Mutating a nanobody against an HPF/RaiA family protein

The target is a ribosome-associated protein of the HPF/RaiA family from Flavobacteriaceae, or possibly one domain of it. Its binding site spans an acidic loop, neighbouring strands and one face of a helix.

Target sequence: MNVRIEYIQMPVSESMNTKVRRKLDKLVKKFDSIVKAEVTFKQDNDPAGQGKSCAIEVHAPGARLYVRSYSDNFEKSLNESTRDLKRKLRKRKTAMQRHRGVTP

The binder is a 119-residue nanobody, which starts as: QLQLVESGGGLVQPGGSLRLSCEASGFTFDDQRMYWYRQAPGKQRELVAFISDHGNTKYADSVKGRFTISRDNAKNTVYLQMNSLRPEDTAIYYCAKADEDGSRLTLYWGKGTPVTVSS

Computed backbone of the complex, before any changes:
């Protein structure tokens, strides 16, 4: 799986890169159709201090899935986005299985 | 058209409760950061409560333990449950959403709902 990690106007964090790759490796074990992933870390000036975001876009055959989470901590945002992405991948897999199994 | 419509304000005695609602339309609600602010007479507008797209919450110190922000994505609605109200909570309460442009964030405001806490 091809993984790209981008840091918008902020320094690269190798410890965060390691966490990202570990989480995506776990996802690929469960959802082997994932071809590539793009992870983006970004911060805005949220007035509640909740502007640290992690966006994840994954490419699978016939689909592009996108999630983004905001919090006060980049690792928390990565965790939230990974959780959302897992939920979307599970929902898509279930829908594809039921669609293929339904006879008119 | 983007709209935020607050309701549920009114007159209440000290120690009482109110539930404010903010109904959203004209945008995808589920992925938005949402806020409650208030502005008392003669004061600047201040953050009261925050809820993220994932349900993370943050509160001003003055309302912790008394106010609860929540969201119902099926109804495109944010709530502010206000308990143990004090005269100091008297203000116009505003719902807001994040309006992000690149790394820059601004807030889109509702028109507000007045809350008065007095005997």

Every structure and binding outcome here is computed rather than measured. Numbering runs sequentially along each chain, with no antibody scheme.

Initially, the binder's R33 and Y35 in CDR1, framework L47, F50 in CDR2 and L105 in CDR3 meet the target's loop between D44 and Q50. Its H54 and N56, also in CDR2, reach the target's helix at K76, E80 and D84. Each round mutates the best design so far, the incumbent, and is judged against it.

Round 1 makes D53N in CDR2 and S103G in CDR3. D53 only grazes the target's R68, S69 and Y70, and S103 brushes the target's Q9, Q43 and D44. In a word, the prediction is better, and both mutations enter the incumbent. N53 hydrogen-bonds to the backbone of target R68, G103 makes no lasting contact, and binder G102 loses its backbone hydrogen bond to target K42. An amide can donate a hydrogen bond where a carboxylate cannot, which may explain the gain, though neither mutation is isolated.

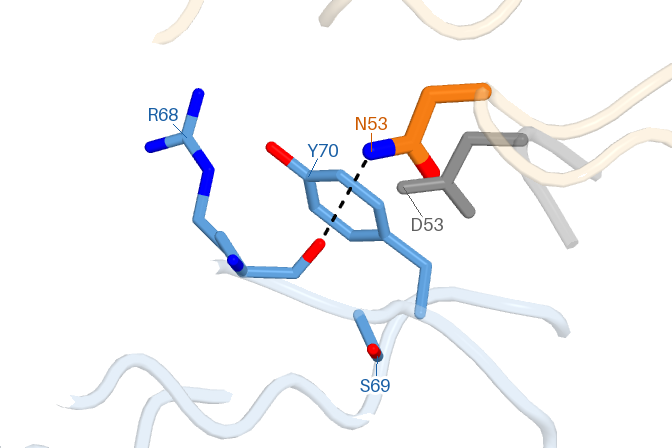
D53N beside target R68, S69 and Y70, with the old side chain gray, the new one orange and target residues blue. Here and below, any dashes link polar atoms that lie close in one sampled model; only those that persist from model to model count as bonds in the text.

Round 2 combines D30S in CDR1 with N53D. D30 has no regular partner, while N53 bonds to the backbone of target R68. The predicted outcome is a loss of affinity. S30 is equally unengaged, and D53 returns to grazing the strand. Since G103 is still present, this suggests N53 supplies the earlier gain.

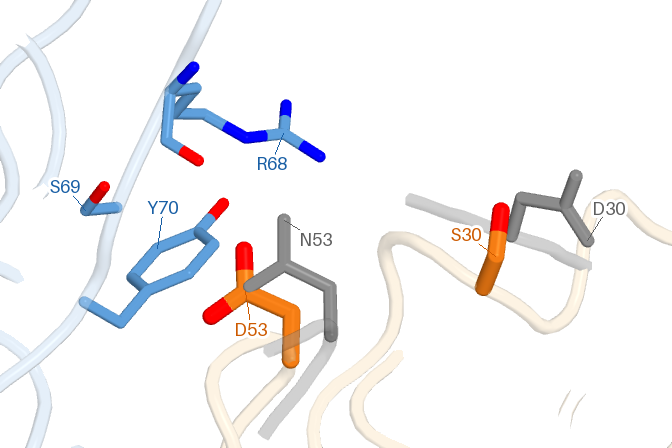
N53D and D30S, with target R68, S69 and Y70.

Round 3 tries R33F and H54W. R33 forms salt bridges with target D44 and D46 and rests against Y70; H54 lies against target S69 and D84, hydrogen-bonding to the latter. With these mutations, the binder is predicted to hold the target far less firmly. No reliable binding geometry emerges, so new contacts cannot be read. Losing the salt bridges is a plausible cause, as is tryptophan's bulk.

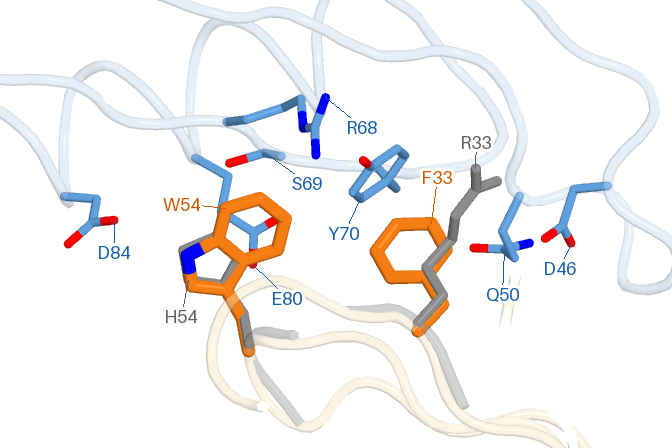
H54W and R33F laid onto the incumbent's pose, near target D46, S69, Y70 and D84.

Round 4 pairs D31N with R33G in CDR1. D31 skims target R68 and Y70, while R33 bridges to the acidic loop. The pair greatly weakens predicted binding, leaving the nanobody's placement uncertain. Glycine offers neither charge nor packing surface, and because H54 is intact this time, suspicion falls on the missing arginine.

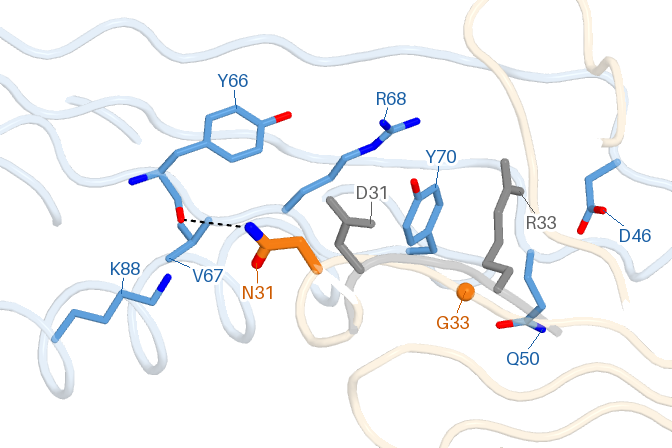
R33G and D31N, with target residues including D46, R68 and Y70.

Round 5 makes Y35H and H54L. Y35 hydrogen-bonds to target D46 and sits against D46 and P47; H54 bonds to target D84. On evaluation, this binder is expected to bind about as strongly as the incumbent, which stays. H35 keeps the bond to D46, L54 lies against target S69, E80 and D84, and binder E100 trades a like-charge approach to target D44 for packing. Preserved bonding and new packing may offset what is lost.

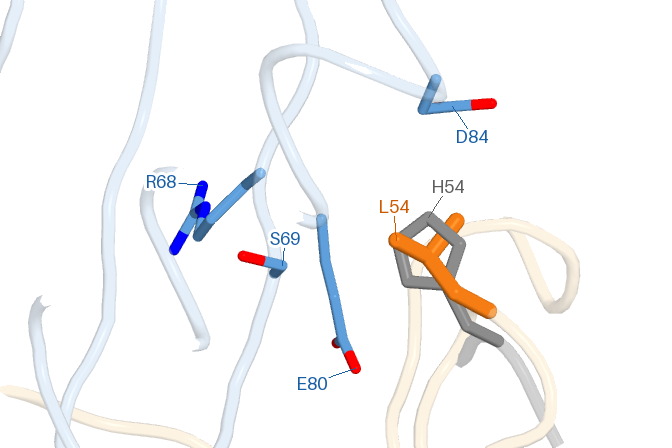
H54L among target R68, S69, E80 and D84.

Round 6 introduces F50I and H54E. F50 rests on target A48 and Q50, and H54 on target S69 and D84. When the pair is modelled, the complex is greatly destabilized and has no dependable arrangement. Glutamate would probably be repelled by target E80 and D84, though losing the aromatic ring at binder position 50 may also matter.

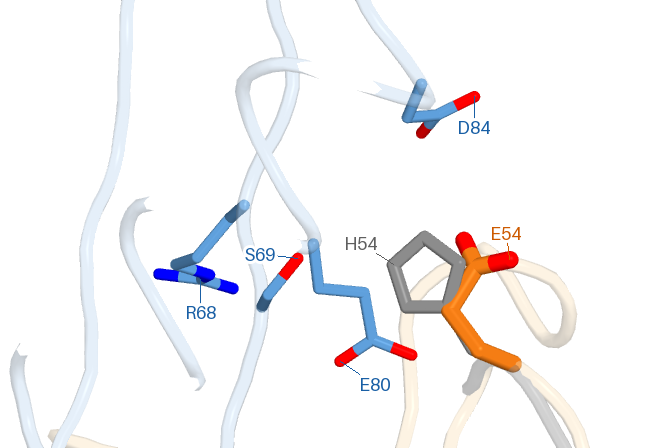
H54E laid onto the incumbent's pose, with target R68, S69, E80 and D84.

Round 7 tests Y35M and F50L, replacing the rings that cover target D46, P47, A48 and Q50. In short, the prediction is far worse. L50 still reaches A48 and Q50, but M35 has no steady partner. New contacts from binder N56, K58 and E100 do not compensate. Given the tolerance of histidine earlier, position 35 probably needs its hydrogen bond to target D46, though F50L may share the blame.

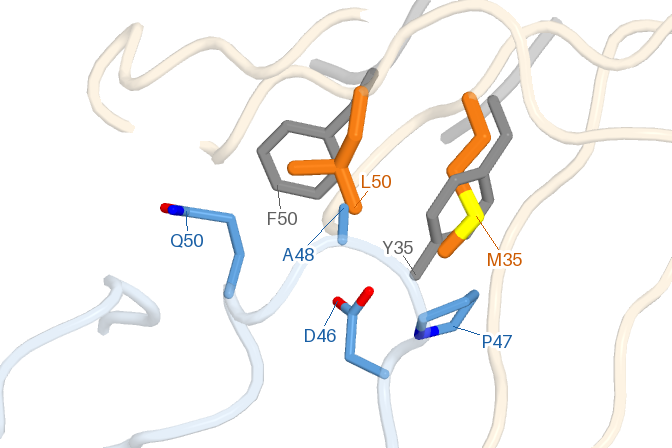
F50L and Y35M, with target D46, P47, A48 and Q50.

Round 8 joins R33E to F50L. R33 pairs with target D44 and D46, while F50 covers target A48 and Q50. The predicted outcome is a large loss of affinity, with no trustworthy pose. A carboxylate facing two aspartates likely turns attraction into repulsion.

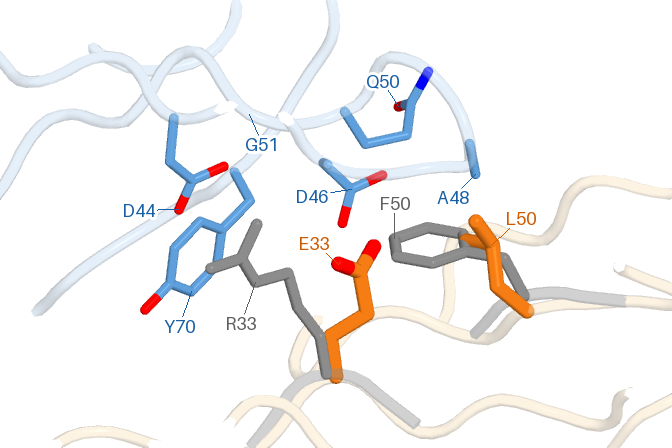
R33E and F50L laid onto the incumbent's pose, near target D44, D46, A48 and Q50.

Round 9 makes N56H and L105P. N56 hydrogen-bonds to target E80, and L105 leans on target D44 and D46. With both mutations, the modelled binder holds on much less firmly. H56 touches E80 without the hydrogen bond, while P105 contacts target D44, N45 and D46. Binder D31 gains a salt bridge to target R68, and binder R104 meets target N45. The lost bond, or proline's constraint on CDR3, may outweigh these additions.

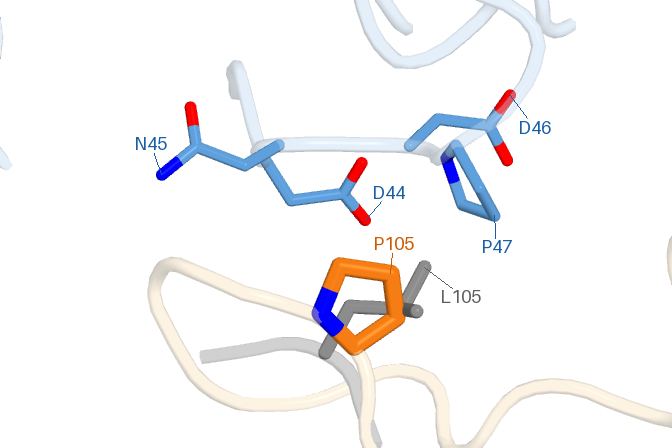
L105P beside target D44, N45, D46 and P47.

Round 10 combines R33F with H54Y, altering the residues that bond to the target's acidic loop and its D84. This sharply weakens predicted binding, and the model cannot place the binder with confidence. As in round 3, a neutral ring seems a poor substitute for arginine, although the larger residue at 54 could contribute.

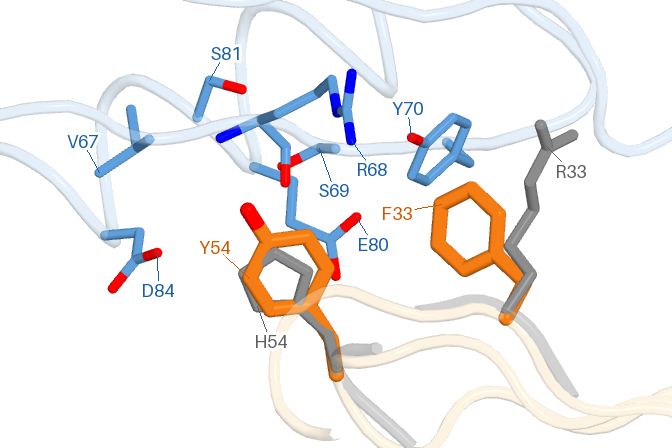
H54Y and R33F laid onto the incumbent's pose, near target S69, Y70, E80 and D84.

Round 11 tries H54Q and L105K. H54 bonds to target D84, and L105 lies against target D44 and D46. Once evaluated, this binder is predicted to bind far more weakly than the incumbent. Q54 hydrogen-bonds to target S69 but leaves D84. K105 gains a salt bridge to target D46, and binder D31 gains bonds to target R68. Losing touch with D84, which leucine retained, may matter, but the contacts do not readily explain so large a drop.

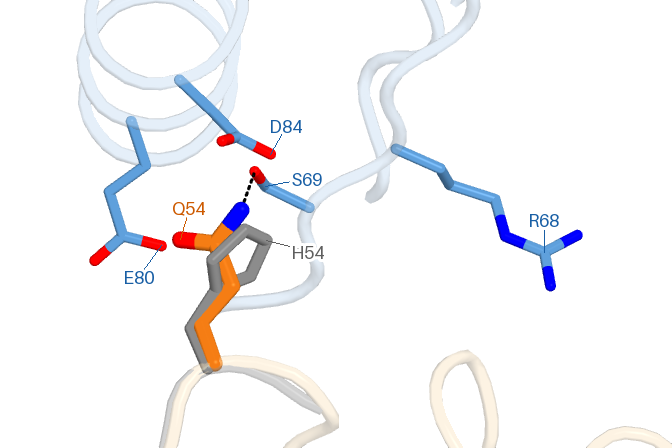
H54Q with target R68, S69, E80 and D84.

Round 12 introduces D31E and N56R. D31 lightly touches target R68 and Y70, and N56 hydrogen-bonds to target E80. When these are modelled, the complex is stabilized, and both join the incumbent. E31 merely brushes Y70, whereas R56 lies against target S71 and forms a salt bridge with E80. That charge pairing is the likelier source of the gain, despite the target's positive K76 nearby.

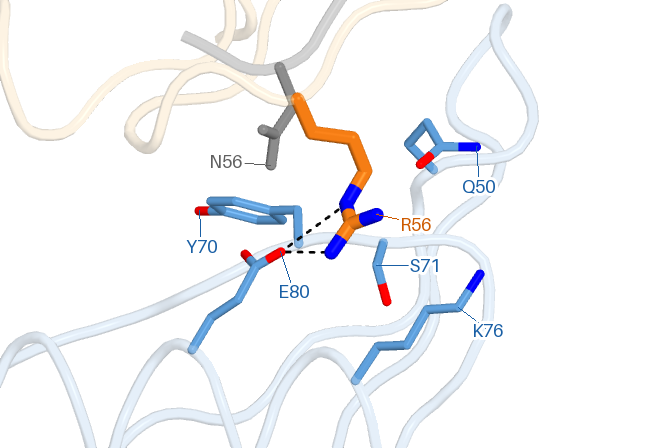
N56R among target Q50, Y70, S71, K76 and E80.

Round 13 makes R33N and R56Y. R33 pairs with target D44 and D46, and R56 with target E80. Put briefly, the prediction is much worse, and no convincing pose results. Neither replacement is charged, so the binder presumably loses its salt bridges to both loop and helix.

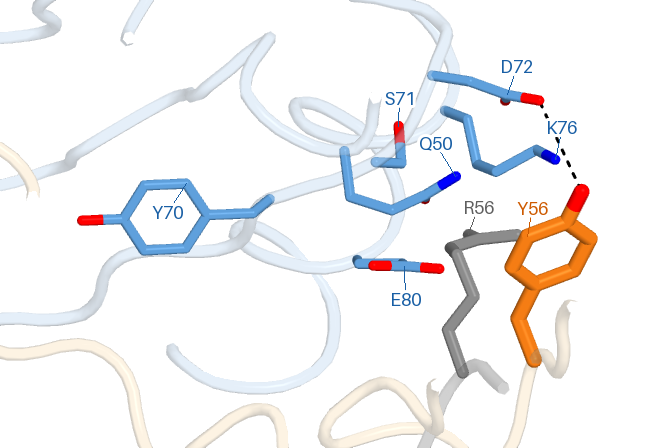
R56Y with target residues including S71, K76 and E80.

Round 14 pairs R56H with L105P. R56 contacts target S71 and E80, and L105 rests on target D44. The computed outcome is a large loss of affinity. H56 hydrogen-bonds to target Q50 instead, and P105 touches target D44 and N45. The lost salt bridge is a reasonable suspect, but these same residues appear together in round 9, so their effects remain entangled.

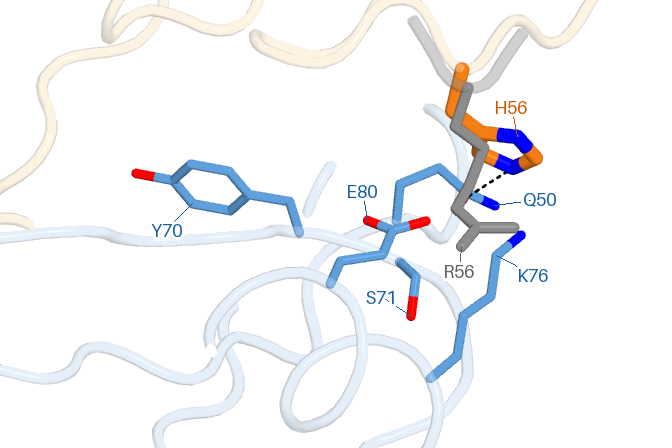
R56H with target Q50, Y70, S71, K76 and E80.

Round 15 tests G103S and L107Q in CDR3. G103 has only glancing contact with target K42, as does L107 with target P47. With these mutations, the binder is expected to hold about as firmly, and the incumbent stays. Both new residues remain peripheral, while binder L105 adds contact with target D46. This fits the idea that G103 contributes little in round 1.

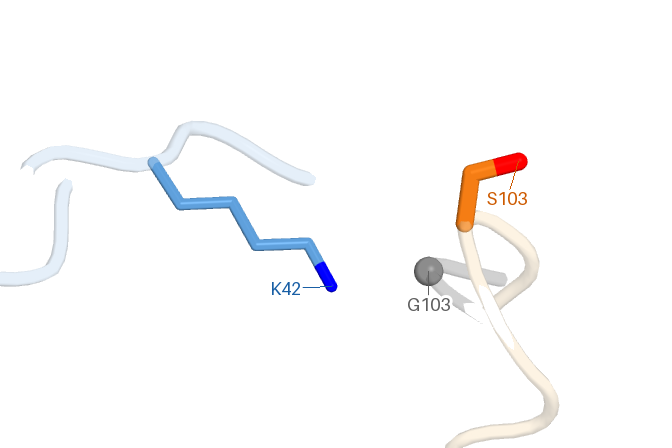
G103S beside target K42.

Round 16 makes R33Y and R56W. Besides forming salt bridges, these arginines lie against target Y70 and S71, respectively. The pair severely weakens predicted binding and leaves the geometry unresolved. Aromatic surface apparently cannot replace the lost charge pairing.

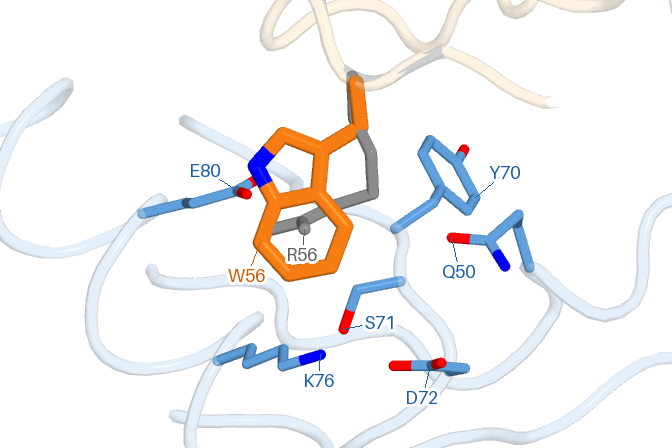
R56W laid onto the incumbent's pose, near target S71, K76 and E80.

The best design overall comes from round 12 and carries D31E, D53N, N56R and S103G. It is predicted to bind far better than the starting nanobody, and its interface is modelled with confidence.

Final sequence: QLQLVESGGGLVQPGGSLRLSCEASGFTFDEQRMYWYRQAPGKQRELVAFISNHGRTKYADSVKGRFTISRDNAKNTVYLQMNSLRPEDTAIYYCAKADEDGGRLTLYWGKGTPVTVSS

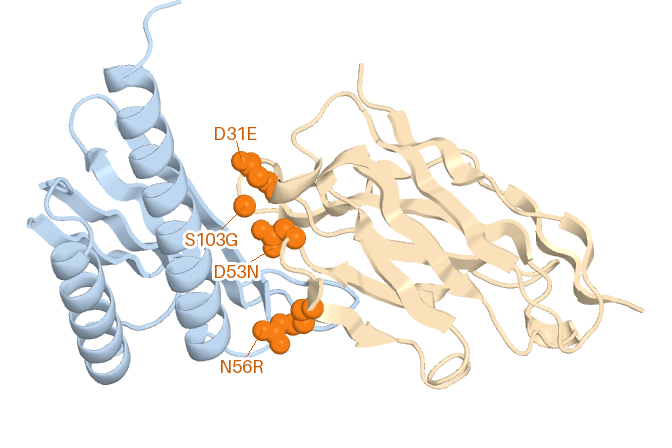
The whole final complex, with the target pale blue, the binder pale orange and side chains that differ from the start as orange spheres.

The predictions favor a binder that meets this target's acidic patches with arginine: R33 for the loop's D44 and D46, and R56 for the helix's E80. Every variant lacking R33 fares far worse, although each carries a second mutation. They also favor hydrogen-bond donors, with N53 facing the backbone of target R68, and tyrosine or perhaps histidine at 35 facing target D46. Binder position 54 appears to need a fit against target S69 and D84, which histidine or leucine supplies. F50 is best kept against target A48 and Q50, and L105 against target D44, while binder positions 103 and 107 look tolerant.

On the same paired evidence, the predictions argue against acids at binder positions 33, 53 and 54, methionine at 35, and histidine at 56 combined with proline at 105. Extra salt bridges do not guarantee a predicted gain, so the safer course is to add them while preserving the existing hydrogen bonds and packing.